# Mutations in a minibinder against a DUF2185 protein

The target is a bacterial DUF2185 domain-containing protein.

Target sequence: MSDWPFDQIETCVAVTNKDIIHEGAPILHVCHDEEDHGWQFIGLDDAEEENIALVCMAEIVKLDPTVKEVAHIPPGWHAWRQHVGAEWEIEEYAE

Starting binder sequence: HRYTNAELAFILFKRAGLEDKVKEIIKIAKNKVEEEKIKKNGEEYLKMVEEILDPEYAELFKLVSNSIAQQTGIKTVKELLDKLEKIIERLDQ

All structures and outcomes here are computed predictions rather than measurements, and real binding may differ.

## The binder's two ends

What does arginine in place of Thr4 do in the binder's N-terminal loop?

Prediction: The mutant scores below the starting sequence, which remains the working design. Neither is placed reliably on the target, so contacts cannot explain why the long, positive side chain fares worse.

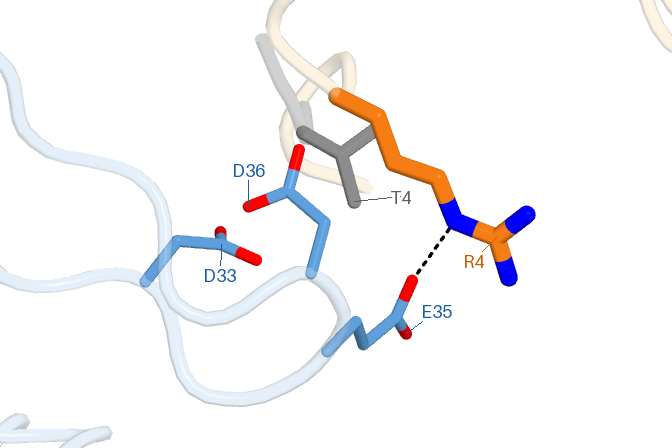
Arginine (orange) in place of the binder's Thr4 (gray), with target residues Asp33, Glu35 and Asp36 (blue). These views use one predicted model apiece and draw its polar contacts as dashes; the text goes by what most predictions agree on, which may be fewer bonds.

What about glutamate in place of Arg90, in binder helix 5?

Prediction: The two come out about level, and the mutation is not kept. The charge is reversed, but the glutamate finds no lasting partner on the target.

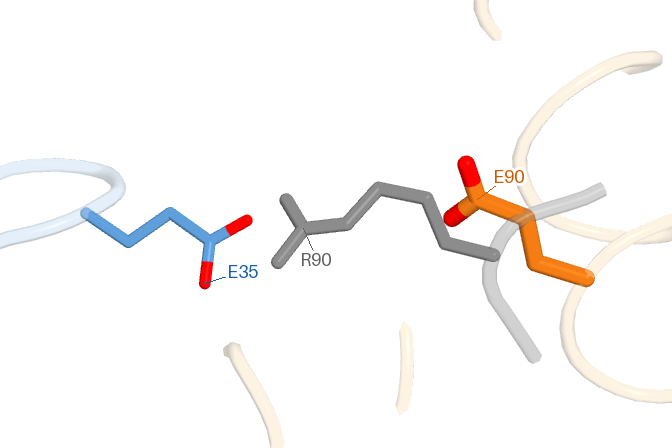
Glutamate in place of Arg90, with target Glu35.

How does isoleucine in place of Arg2 fare in the binder's loop?

Prediction: It comes out behind the working design. With either the charged or the hydrophobic side chain, the binder's placement is too uncertain to suggest a reason.

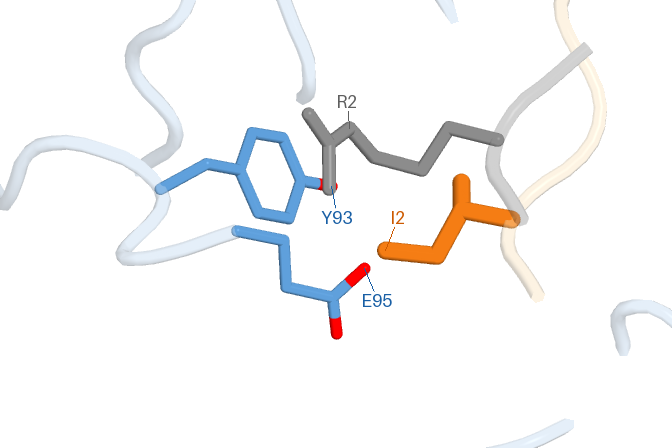
Isoleucine in place of Arg2, with target Tyr93 and Glu95.

## Helix 1 and the loop before it

What happens with threonine in place of Asn5, at the start of binder helix 1?

Prediction: The mutant scores far above the starting sequence and becomes the working design. A well-defined complex now appears. Thr5 rests against target Val15 and Gly38, its side chain hydrogen-bonds to target Asp33, and backbone hydrogen bonds link it to Asp33 and Asp36. Threonine probably suits this spot by offering both a hydroxyl for the aspartate and a methyl for packing.

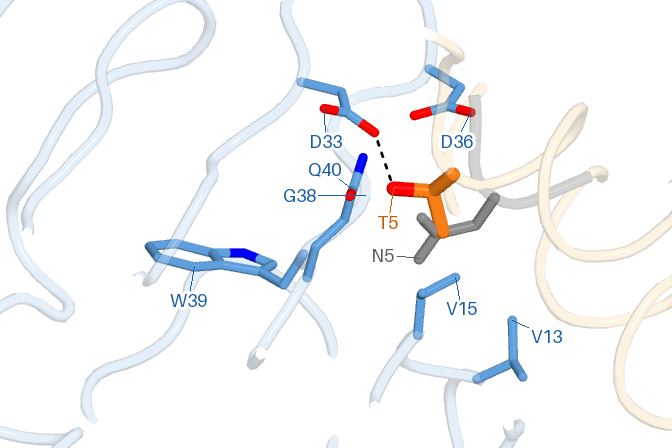
Threonine in place of Asn5, with target residues including Val15, Asp33, Asp36 and Gly38.

One turn along, what does glycine in place of the binder's Ala9 do?

Prediction: It is predicted to destabilize the complex greatly. Alanine lies against target Leu54, whereas the mutant has no reliable placement. Glycine removes the packing methyl and may also loosen the helix.

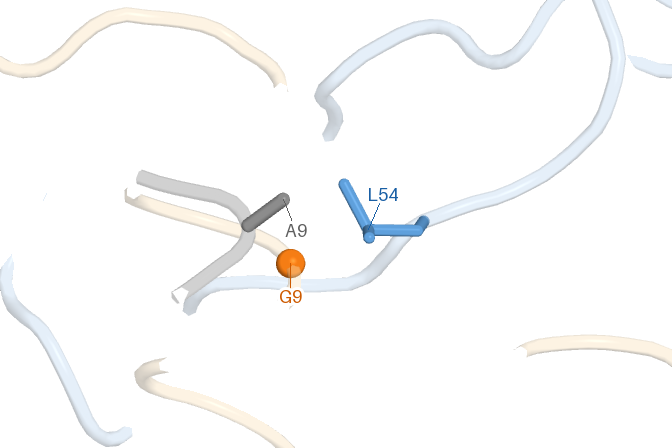
Glycine in place of Ala9, with target Leu54.

How does glutamate in place of Leu12 fare, further along this helix?

Prediction: The mutant scores below the working design. Leucine covers target Ile52, Ala53 and Leu54. Glutamate keeps only Leu54 of these and forms a salt bridge with target Lys18. Binder Ile11 also loses target Ile52, and binder Lys83 its salt bridge to target Glu35. The new charge pair apparently does not repay the lost hydrophobic packing.

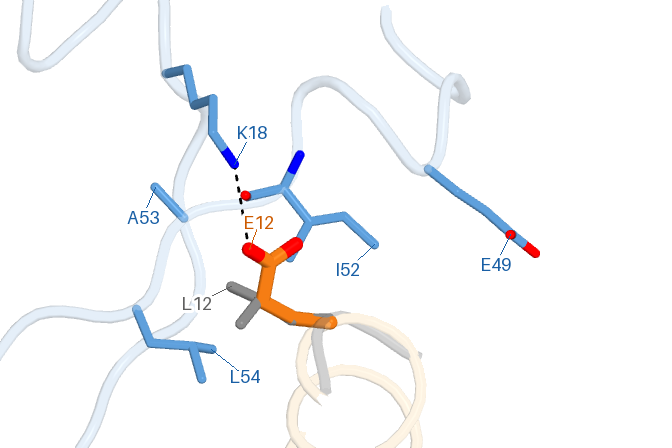
Glutamate in place of Leu12, with target residues including Lys18, Ile52, Ala53 and Leu54.

What follows from proline in place of Arg2 in the binder's loop?

Prediction: This mutation is predicted to diminish binding. In the working design, arginine forms a salt bridge with target Asp33 and both packs against and hydrogen-bonds to target Tyr93. Proline, with no charge or hydrogen-bond donor, holds on to neither, which likely explains the result. Binder Ile11 also parts from target Ile52.

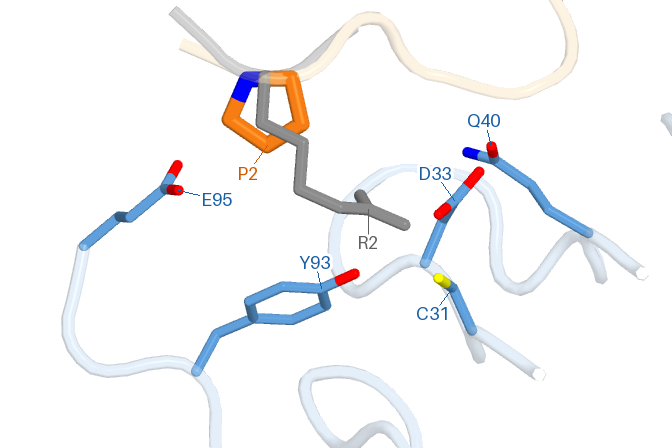
Proline in place of Arg2, with target residues including Asp33 and Tyr93.

## The faces of helices 4 and 1

What does glutamate in place of Gln71 do in binder helix 4?

Prediction: It comes out behind. Both side chains touch target Gln8, but glutamate brings a negative charge close to target Asp36, and the two probably repel. Binder Thr72 also loses its packing against Asp36, and binder Lys83 its salt bridge with target Glu35.

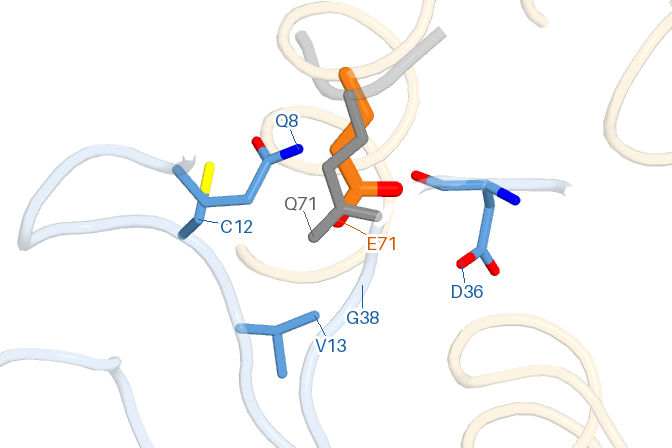
Glutamate in place of Gln71, with target residues including Gln8 and Asp36.

How does binder helix 1 respond to proline in place of Thr5?

Prediction: The mutant scores far below the working design, and no dependable arrangement of the complex remains. Proline has neither threonine's hydroxyl nor a backbone NH, so it probably dismantles the hydrogen bonding to target Asp33 and Asp36.

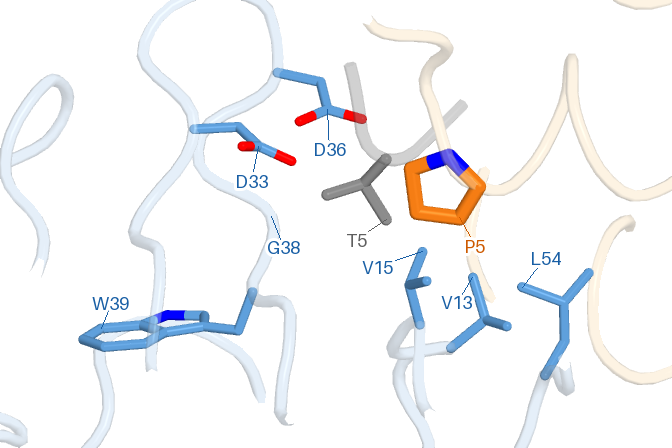
Proline in place of Thr5, with target residues including Val15, Asp33, Asp36 and Gly38.

What about histidine in place of Ile11, in the same helix?

Prediction: It is predicted to destabilize the complex. Isoleucine touches target Glu49 and Ile52. Histidine keeps Glu49 and hydrogen-bonds to it, but gives up Ile52. Binder Thr4 gains a hydrogen bond to target Asp36, while binder Leu12 loses target Ala53. Nonpolar packing seems worth more here than the added polar contacts.

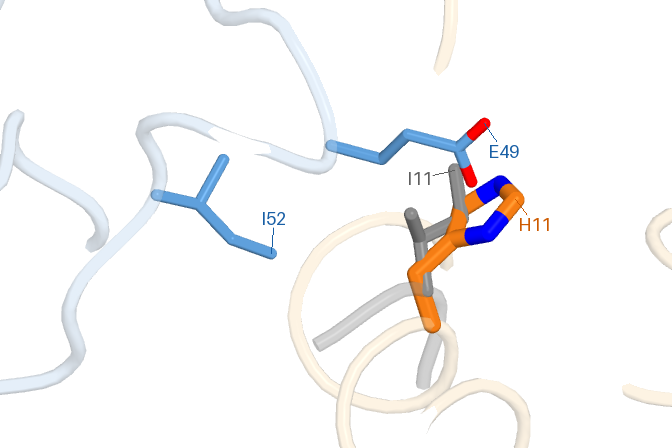
Histidine in place of Ile11, with target Glu49 and Ile52.

What is the effect of histidine in place of the binder's Gln71?

Prediction: This mutant scores below the working design. Histidine retains the contact with target Gln8, adds packing against target Asp36 and hydrogen-bonds to that residue's backbone. These gains leave the outcome unexplained.

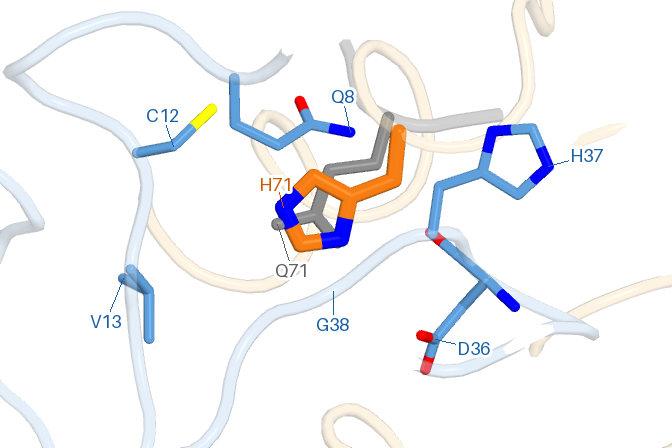
Histidine in place of Gln71, with target residues including Gln8 and Asp36.

How does isoleucine in place of Leu60 fare in binder helix 4?

Prediction: Isoleucine comes out behind. Leucine sits against target Leu54, which its isomer only grazes, and binder Ile11 loses target Ile52. Branching closer to the backbone probably leaves the side chain the wrong shape for this contact.

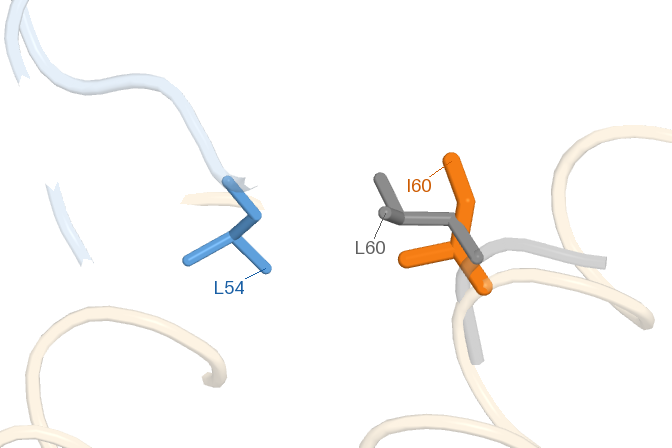
Isoleucine in place of Leu60, with target Leu54.

What does phenylalanine in place of the binder's Leu60 do?

Prediction: It is predicted to diminish binding sharply. Leucine's contact with target Leu54 gives way to an uncertain placement of the whole binder. The ring may be too bulky, suggesting again that hydrophobicity alone is not enough here.

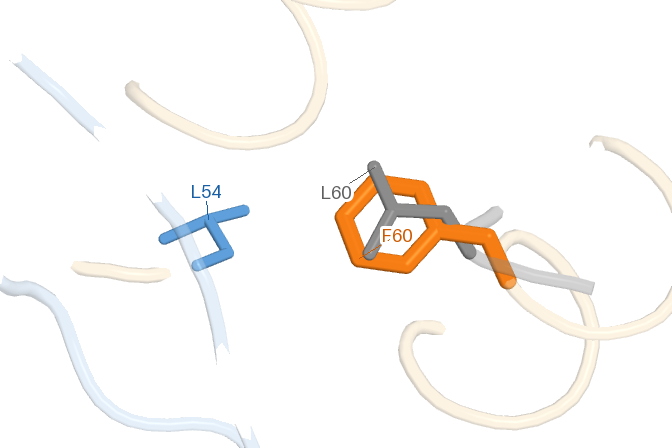
Phenylalanine in place of Leu60, with target Leu54.

## The N-terminal loop

What happens with methionine in place of the binder's Arg2?

Prediction: The mutant comes out far behind, with no settled position on the target. Methionine is long but cannot reproduce arginine's salt bridge to target Asp33 or its hydrogen bond to target Tyr93. That may explain the direction, though not why the drop exceeds proline's.

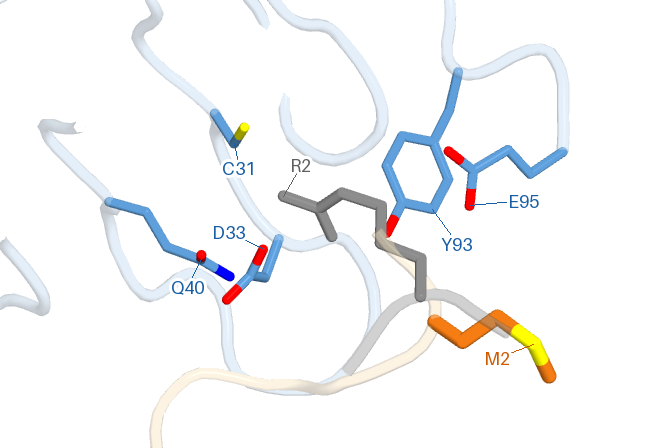
Methionine in place of Arg2, with target residues including Asp33 and Tyr93.

And valine in place of the binder's Arg2?

Prediction: Valine scores below the working design. It still leans on target Tyr93, but the hydrogen bond to that residue and the salt bridge to target Asp33 are gone. Packing alone seems a poor substitute for arginine's charged tip.

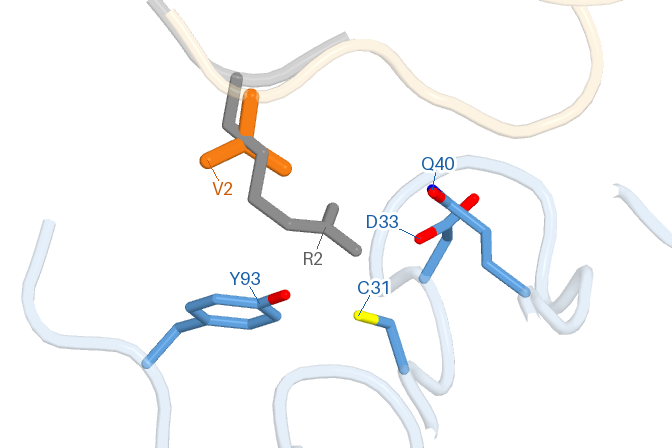
Valine in place of Arg2, with target residues including Asp33 and Tyr93.

## Helices 4 and 1 along the target's strands and loops

What does tryptophan in place of Ser67 do in binder helix 4?

Prediction: It is predicted to destabilize the complex. Serine fits against target Cys12 and Val13 and hydrogen-bonds to the Val13 backbone. Tryptophan extends the packing to target Asp36 and Gly38 but forfeits that bond.

Other contacts shift too. Binder Thr5 gains a hydrogen bond to target Gln40, and binder Gln71 gains one to target Gln8, plus packing against Asp36. Binder Tyr3 loses its backbone hydrogen bond to Gln40, while binder Leu8 and Leu12 lose target Ile52 and Ala53, respectively. The large ring may be nudging the binder out of position.

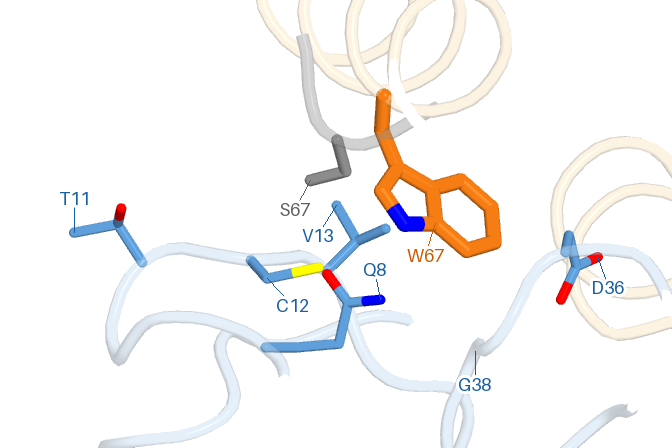
Tryptophan in place of Ser67, with target residues including Cys12, Val13, Asp36 and Gly38.

How does valine in place of the binder's Ser67 compare?

Prediction: It scores far below the working design, and the binder is no longer placed reliably. Valine lacks the hydroxyl that bonds to the backbone of target Val13, and its branched shape may crowd the site.

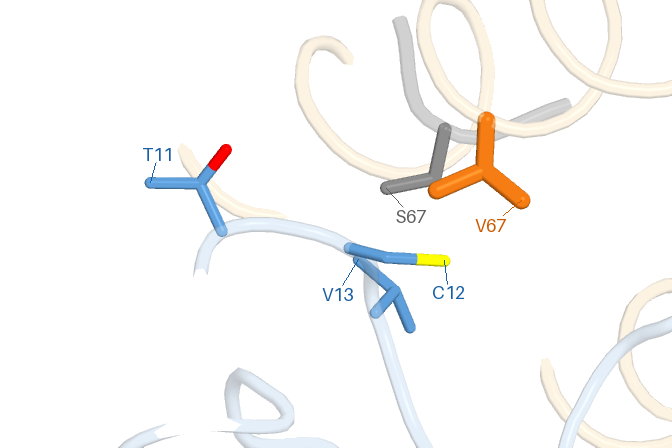
Valine in place of Ser67, with target Thr11, Cys12 and Val13.

What about methionine in place of the binder's Gln71?

Prediction: This mutation is predicted to boost binding greatly and joins the working design. Glutamine packs only against target Gln8, while methionine also reaches target Cys12 and Asp36. The gain comes although binder Arg2 loses its hydrogen bond to target Tyr93, and binder Thr5 and Leu8 lose target Val15 and Ile52, respectively. A flexible, nonpolar chain probably fills this space better than charged glutamate or a rigid histidine ring, neither of which packs against Cys12.

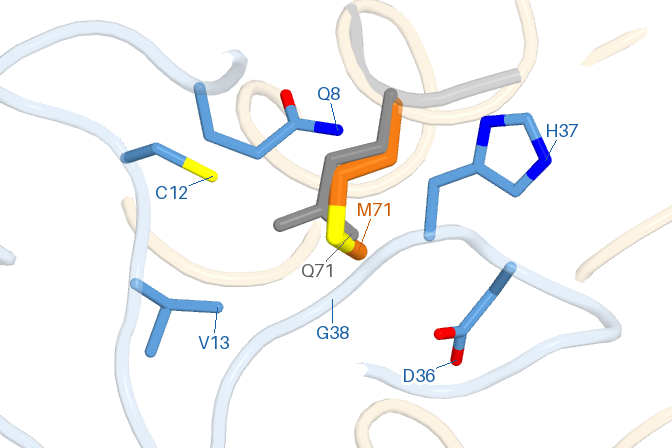
Methionine in place of Gln71, with target residues including Gln8, Cys12 and Asp36.

What is the effect of tyrosine in place of Leu12 in binder helix 1?

Prediction: The mutant comes out ahead and becomes the working design. Tyrosine meets the same target residues as leucine, Ile52, Ala53 and Leu54, so no new partner explains the gain. Its broad ring may cover this hydrophobic patch more fully.

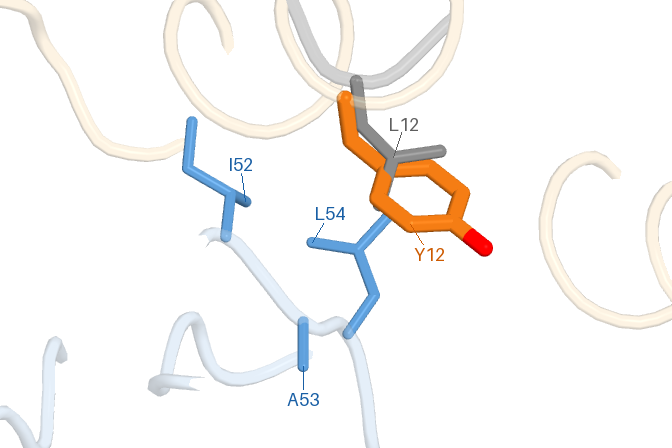
Tyrosine in place of Leu12, with target Ile52, Ala53 and Leu54.

## The whole interface

The best design carries threonine in place of Asn5, tyrosine in place of Leu12 and methionine in place of Gln71. It scores far above the start, with a confidently predicted interface.

Final binder sequence: HRYTTAELAFIYFKRAGLEDKVKEIIKIAKNKVEEEKIKKNGEEYLKMVEEILDPEYAELFKLVSNSIAQMTGIKTVKELLDKLEKIIERLDQ

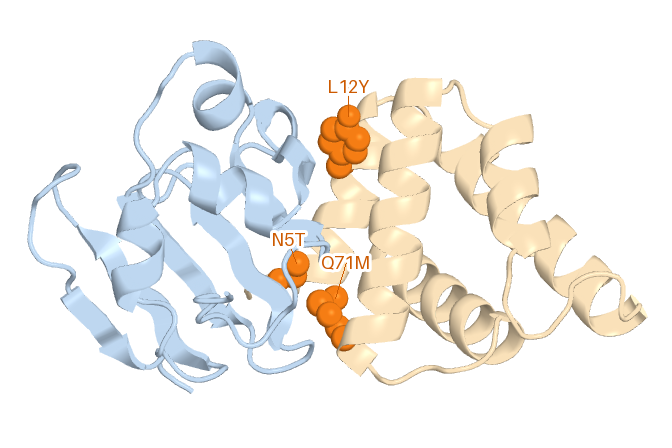
The final complex, with the target pale blue, the binder pale orange and the side chains that differ from the start as orange spheres.

Against this target, the predictions favor an interface carried by binder helices 1 and 4. Helix 1 does best starting with Thr5, whose hydroxyl and backbone engage the target's acidic Asp33 and Asp36 region. The target's hydrophobic stretch from Ile52 to Leu54 is best matched by binder Ala9, Ile11, an aromatic Tyr12 and Leu60, where leucine's particular shape appears to matter. Near target Cys12 and Val13, the preference is for a small hydrogen-bonding serine at binder position 67 and a flexible, nonpolar methionine at 71.

Arginine is favored at binder position 2 over every replacement tried, although in the final design it only packs against target Tyr93. Binder Arg15 and Arg90 form salt bridges with target Glu50 and Glu35, respectively, but no mutant establishes their value.

In the binder, the predictions disfavor proline at 5, glycine at 9, glutamate at 12 or 71, histidine at 11 or 71, and aromatic or beta-branched side chains at 60 and 67.